# A minibinder at the strand edge of regucalcin

A phenylalanine marks this site on regucalcin, in this case a protostome protein whose sequence here may represent a single domain. The aromatic residue belongs to a strand that the starting minibinder, 63 residues long, paired with its own fourth strand, while the binder's helix lay across neighboring strand and loop residues. Every structure and binding outcome described here was computed, and none was measured.

Target sequence: MFYTHSIPRKIFSYDYDIHSGEASREEVVVDFTDKEWSEYGMPDGMTTDVMDKLWVAAFKSSRVFQIDPETGKILQTIKFPVSEMTSCCFGGPNYDELYVTSSHLSLTDEEFKNNEPLAGSLFKVTETGAKGRPAFSFQG

Starting binder: QSRYRKEVSEPQLDDDGREFVTIKYVDPETGRIVLAVEILAEQATPQAIDLLFAAWDAEEAAQ

The predicted pose of the binder on its target:
Amino acid sequence: MFYTHSIPRKIFSYDYDIHSGEASREEVVVDFTDKEWSEYGMPDGMTTDVMDKLWVAAFKSSRVFQIDPETGKILQTIKFPVSEMTSCCFGGPNYDELYVTSSHLSLTDEEFKNNEPLAGSLFKVTETGAKGRPAFSFQG
Amino acid sequence: QSRYRKEVSEPQLDDDGREFVTIKYVDPETGRIVLAVEILAEQATPQAIDLLFAAWDAEEAAQ
Repeated sequence: MFYTHSIPRKIFSYDYDIHSGEASREEVVVDFTDKEWSEYGMPDGMTTDVMDKLWVAAFKSSRVFQIDPETGKILQTIKFPVSEMTSCCFGGPNYDELYVTSSHLSLTDEEFKNNEPLAGSLFKVTETGAKGRPAFSFQG
Repeated sequence: QSRYRKEVSEPQLDDDGREFVTIKYVDPETGRIVLAVEILAEQATPQAIDLLFAAWDAEEAAQ
């Protein structure tokens, strides 16, 4: 089980005991305070694909990353002309379309108009090479 | 400067009757779409399209 924690700028994994409902063995998968990650803002909304790779919207990075949680390595990077990437999830009839949300919370009107006119938009990314899972667990 | 061809579709209707465009990076040798993003047609100004491709070009150059 994976968890994004924006304030310490880390993504954690846990061993999950299905019988007790307890999470244990917290491990850092990606540390955005490391030099390799230092310019990529903070991890925000996250999802996984059917190959159990992480897809992370990185707030103030202009990017969504696909990450191998076993190694912590970036598998893909998608850059957007907006800095405040907030979340992503898979959808569409084959669950292979990545929907990416953004905001303009910290932008001045000038920055919004001149630099990031697409801030706050929803982007639908295709051709990621990945599929998500149906959202049936969230219908309840 | 990218090796990929940059394509923008004509506006198309989605299932909800909203117009969108698809912005694509295409491999010119195979015709395969390497990356594609849909945005609402009303948001697809020339400036917005240029900024999106510039973001993709910058990331490709960094890799």

Each variant made one substitution in the baseline, meaning the best design up to that point, and was compared with it. The starting binder was the first baseline.

## The pairing strand and the helix beside it

L35M altered a leucine in the binder's fourth strand that only grazed target Ile78, Val125, Thr126 and Glu127. In the prediction, the substitution seemed to diminish affinity, and it was set aside. Methionine did settle against Ile78, so the contacts do not explain the decline.

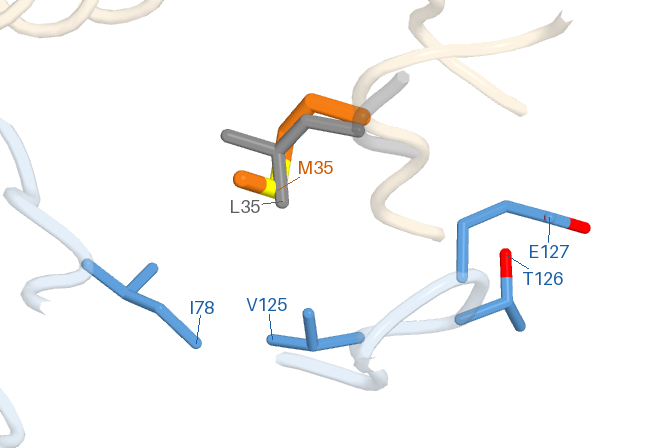
L35M near Ile78, Val125, Thr126 and Glu127, with the old side chain gray, the new one orange and the target's residues blue. Only one of the repeated predictions is pictured each time, with dashes for its possible hydrogen bonds; some don't hold up in repeat predictions, and the text doesn't count them.

I39L replaced an isoleucine farther along that strand, which rested on target Leu118 and Phe123. The variant was predicted to engage the target far less strongly than the baseline did. Leucine kept the contact with Phe123 but lost Leu118. The two isomers differ in where they branch, so the position probably demanded a particular shape as well as a nonpolar side chain.

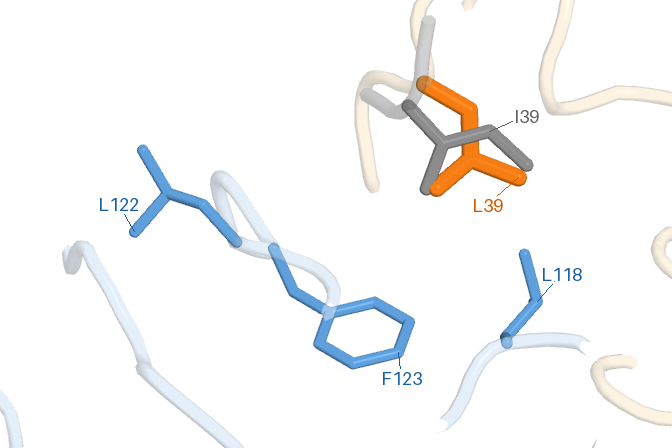
I39L beside target Leu118, Leu122 and Phe123.

A48L enlarged an alanine of the binder's helix that also touched target Leu118. For this binder, the modelled association was strongly disfavored relative to the baseline. No reliable bound arrangement emerged. Where a methyl group already reached the target, three more carbons may have held the helix away from the surface.

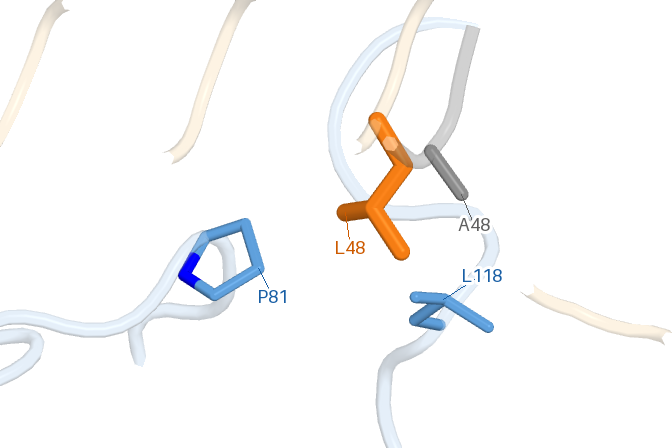
A48L with target Pro81 and Leu118.

I39A shortened the strand isoleucine that spanned target Leu118 and Phe123. It seemed to diminish the computed affinity greatly, and the binder could not be placed with confidence. A methyl group presumably could not reach across the two hydrophobic residues, leaving a gap between the partners.

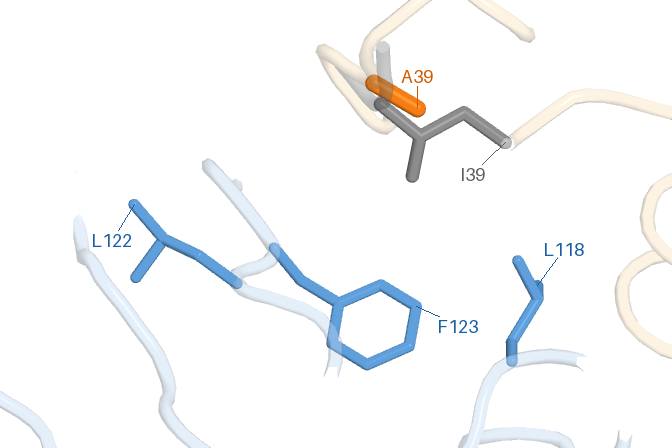
I39A laid onto the baseline pose, near target Leu118, Leu122 and Phe123.

V37A trimmed another strand residue, a valine lying against target Phe123 and Val125. This variant was expected to engage the target less strongly than the baseline did. Alanine merely brushed Lys124 and Val125, and binder Gln47 lost its packing against target Pro117. The valine's two methyl groups had probably supplied useful nonpolar cover beside the paired backbones.

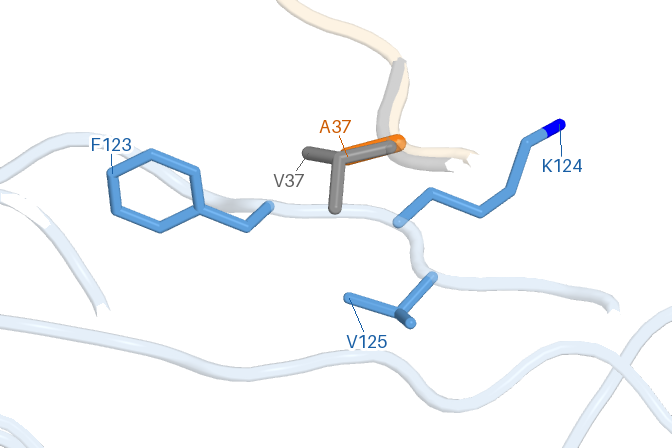
V37A facing target Phe123, Lys124 and Val125.

L51A cut back a leucine of the binder's helix that contacted target Pro81 and Pro117. With this substitution, the predicted association was heavily disfavored, and the complex had no dependable geometry. Proline rings offer nonpolar surface, and a leucine bridging these two likely helped to anchor the helix in a way that alanine could not.

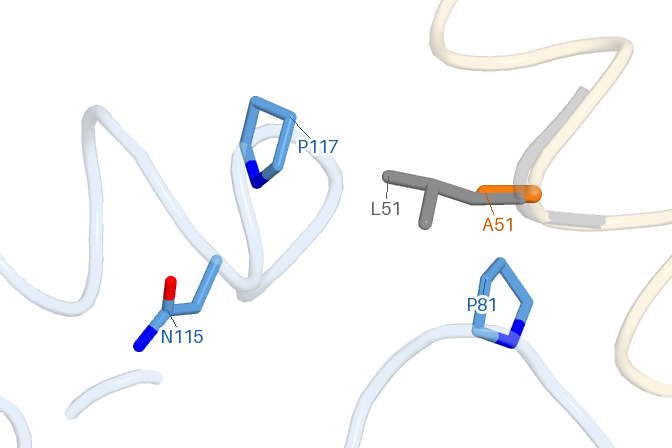
L51A among target Pro81, Asn115 and Pro117.

## Along the paired backbones

E38I exchanged a binder glutamate that met target Lys124 through backbone hydrogen bonding, side-chain packing and a salt bridge. The substitution seemed to diminish affinity sharply in the model, which yielded no trustworthy pose. Isoleucine generally suits a strand, but it has no charge to offer a lysine, and the missing ion pair was a plausible cause.

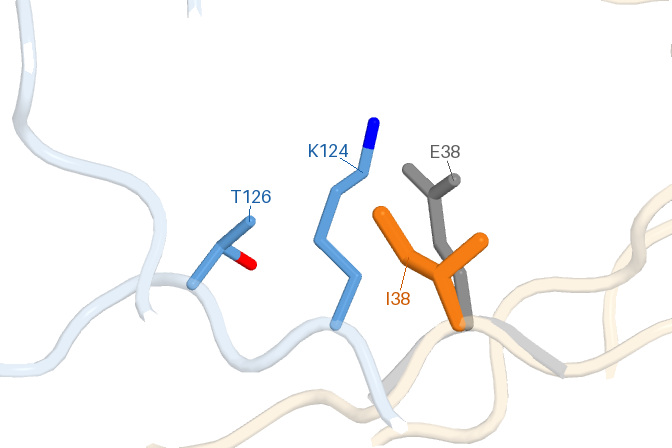
E38I superimposed on the baseline pose, with target Lys124 and Thr126.

I39W put the largest aromatic side chain in place of the isoleucine touching target Leu118 and Phe123. The variant was computed to engage the target much less strongly than the baseline did, and its placement was uncertain. The rigid indole was probably too bulky for a space that isoleucine fitted closely.

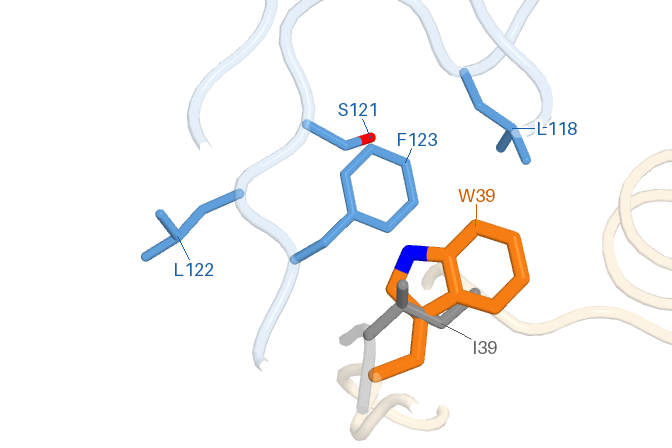
I39W with target Leu118, Ser121, Leu122 and Phe123.

A36L extended a strand alanine whose backbone was hydrogen-bonded to that of target Thr126. For the binder carrying it, association was predicted to be strongly disfavored. No convincing complex was obtained. A large nonpolar group directly across from the threonine may have crowded the pairing of the strands.

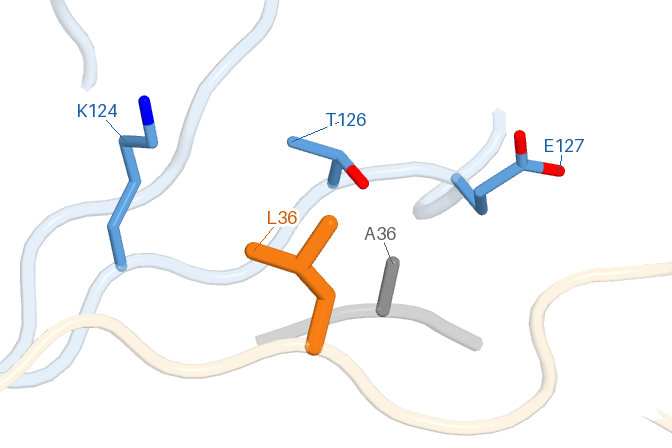
A36L opposite target Lys124, Thr126 and Glu127.

A36S added a hydroxyl to the same alanine, which had met target Thr126 through the backbone alone. This seemed to enhance the predicted affinity, and the variant became the new baseline. Serine preserved the backbone pairing while adding a further hydrogen bond and close packing with Thr126. Taken with the leucine result, this suggested room for a small polar partner to the threonine, but little more.

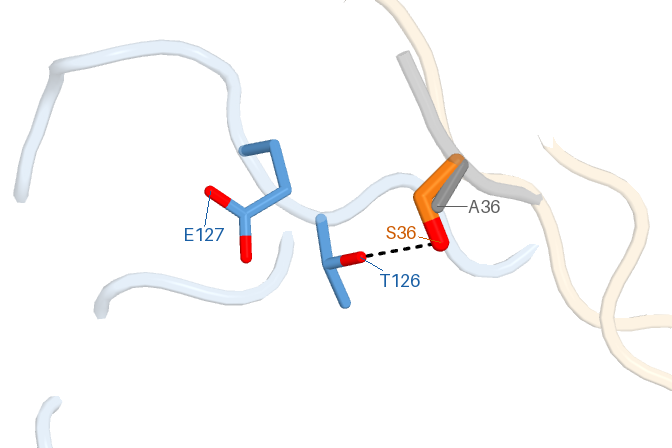
A36S next to target Thr126 and Glu127.

E38L, made on the baseline now carrying Ser36, replaced the glutamate that formed a salt bridge with target Lys124. The variant was modelled as engaging the target far less strongly than that baseline did. Leucine retained the backbone bonding and the packing against Lys124, but not the salt bridge. Elsewhere, binder Ser36 gained contact with target Glu127, while binder Gln47 lost its hydrogen bond to the target's Asn114 backbone and binder Ala55 lost its contact with target Pro81. Since leucine and isoleucine both fared badly, the negative charge was probably what mattered.

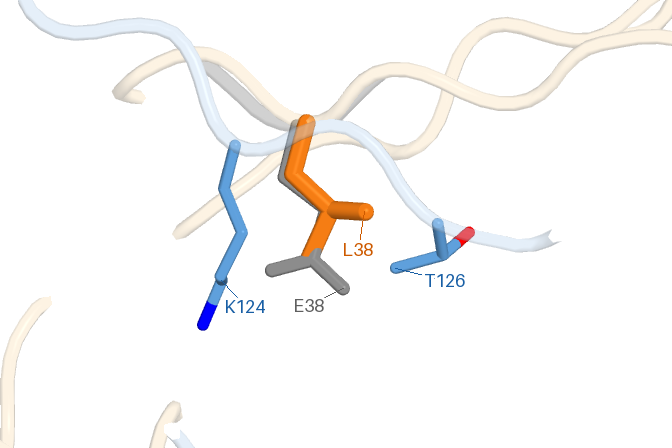
E38L alongside target Lys124 and Thr126.

V37T swapped one methyl group for a hydroxyl on the binder valine that lay against target Phe123 and Val125. The computed association was strongly disfavored relative to the baseline. Threonine still touched Val125 and formed a hydrogen bond to the Lys124 backbone, but it lost Phe123, and binder Ser36 no longer packed against target Thr126. Alanine here had also given up Phe123, suggesting that nonpolar contact with the ring was worth more than an added hydrogen bond.

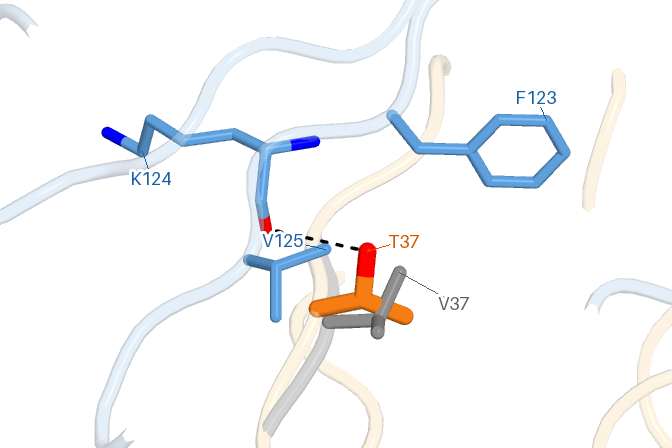
V37T with target Phe123, Lys124 and Val125.

## Around the target's leucine and proline

A48S placed a hydroxyl on the helix alanine that touched target Leu118. It seemed to leave the modelled affinity essentially intact, and the baseline kept its alanine. Serine made the same contact with Leu118. Set beside A48L, the result implied that size mattered more than polarity at this position.

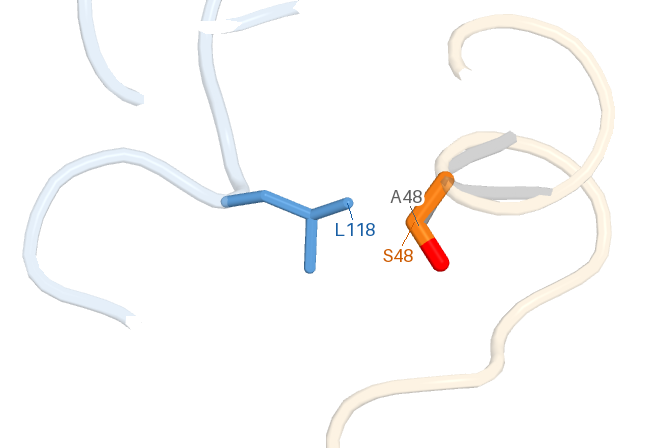
A48S against target Leu118.

I39W was then tested in the Ser36 background, where the isoleucine still rested on target Leu118 and Phe123. The variant was predicted to engage the target far less strongly than the baseline did, again without a well-defined pose. The extra hydrogen bond at position 36 apparently could not offset the bulk of tryptophan.

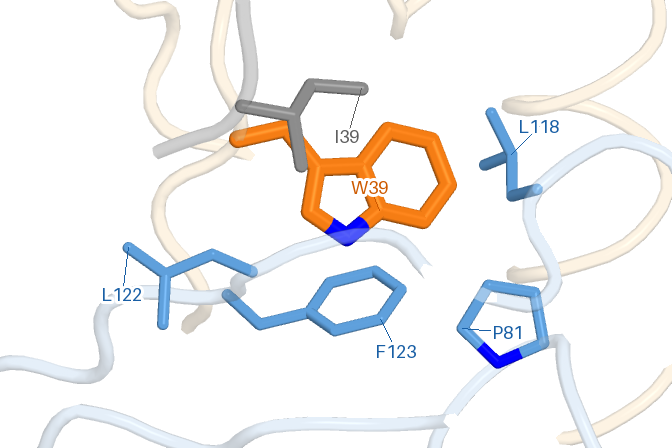
I39W in the Ser36 background, near target Pro81, Leu118, Leu122 and Phe123.

A55G removed the methyl group of a helix alanine that, in this baseline, contacted target Lys79, Phe80 and Pro81. For the glycine variant, the expected association was heavily disfavored, and no bound position could be assigned with confidence. Glycine offers no side chain for packing and tends to destabilize helices, and either effect could have contributed.

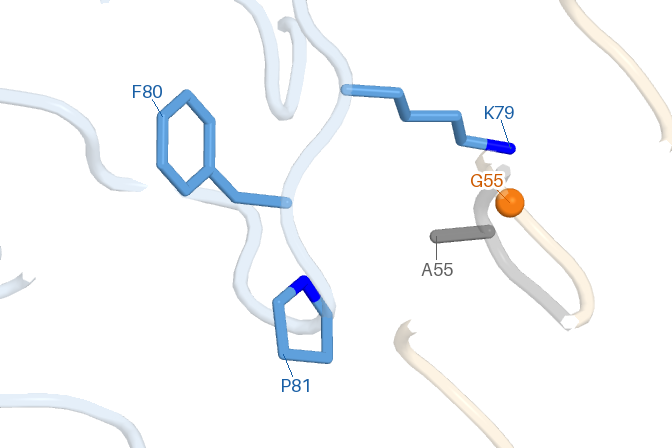
A55G over target Lys79, Phe80 and Pro81.

## The third strand and the helix face

F20V changed a phenylalanine in the binder's third strand that had no persistent contact with the target. The substitution seemed to enhance affinity in the prediction and was carried forward, joining Ser36 in the baseline. Valine made no steady target contact either, but binder Gln47 gained a hydrogen bond to the backbone of target Lys113. A small adjustment within the binder's fold may have been responsible, although the contacts do not establish a mechanism.

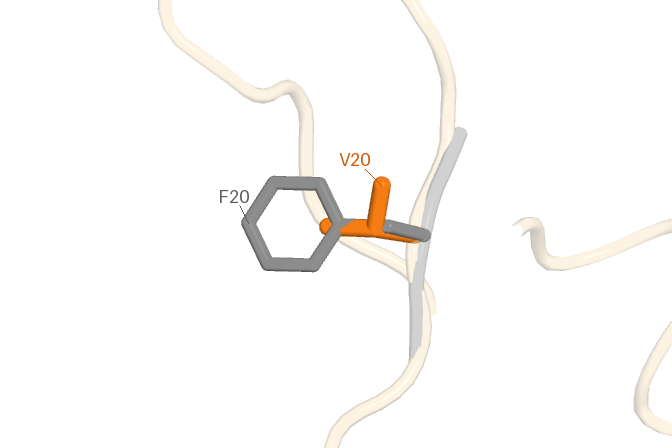
F20V in the binder, with no target residue close enough to be drawn.

L52V shortened a leucine of the binder's helix that lay against target Pro81. This variant was computed to engage the target much less strongly than the baseline did, and it was not retained. Valine still touched Pro81, but binder Leu35 lost the contact it had by then formed with target Ile78. Shorter and less suited to a helix, valine may have disturbed the way the helix and strand sat together on the target.

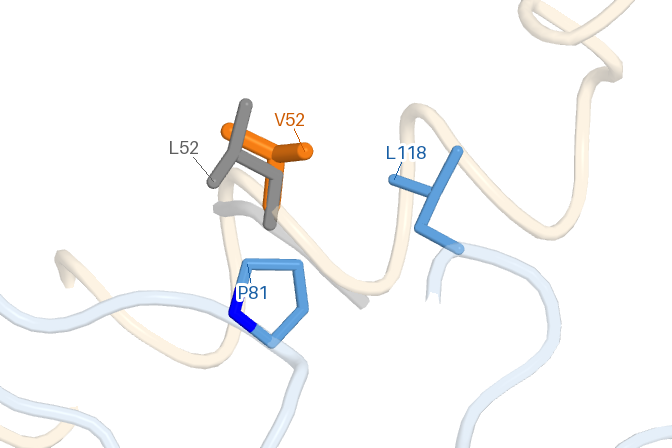
L52V near target Pro81 and Leu118.

## The interface as a whole

The best design overall carried A36S and F20V. It was predicted to bind far better than the starting binder, with a confidently modelled interface.

Final binder: QSRYRKEVSEPQLDDDGREVVTIKYVDPETGRIVLSVEILAEQATPQAIDLLFAAWDAEEAAQ

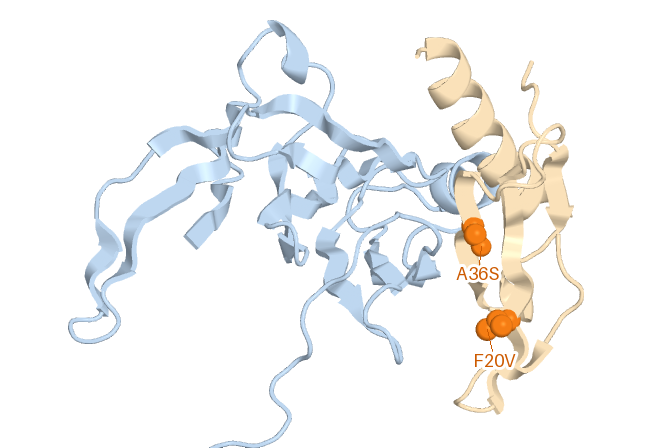
The whole final complex, with the target pale blue, the binder pale orange and the side chains that differ from the start shown as orange spheres.

Along the binder's pairing strand, the predictions favored alternating chemistry. The polar positions called for a small hydroxyl-bearing side chain at 36, opposite target Thr126, and a glutamate at 38, opposite target Lys124. The nonpolar positions called for valine at 37 and isoleucine at 39, which together covered target Leu118, Phe123 and Val125. At position 35, leucine was preferred to methionine.

In the binder's helix, the predictions favored leucines at 51 and 52 against target Pro81, with Leu51 also reaching Pro117. They favored a small residue, alanine or serine, at 48 against target Leu118, and alanine over glycine at 55. Away from the contact surface, valine was preferred to phenylalanine at 20. Polar contacts from binder Gln43, Gln47, Trp56 and Glu59 completed the modelled interface, including a salt bridge from Glu59 to target Arg63, but those positions were never varied.

The changes to avoid, on these predictions, were added bulk at 36, 39 or 48, trimming at 37, 39, 51, 52 or 55, and a nonpolar replacement for the charge at 38. Even close substitutes, threonine at 37 and leucine at 39, were strongly disfavored, which suggested that the surface around target Phe123 required both nonpolar character and a closely matched shape.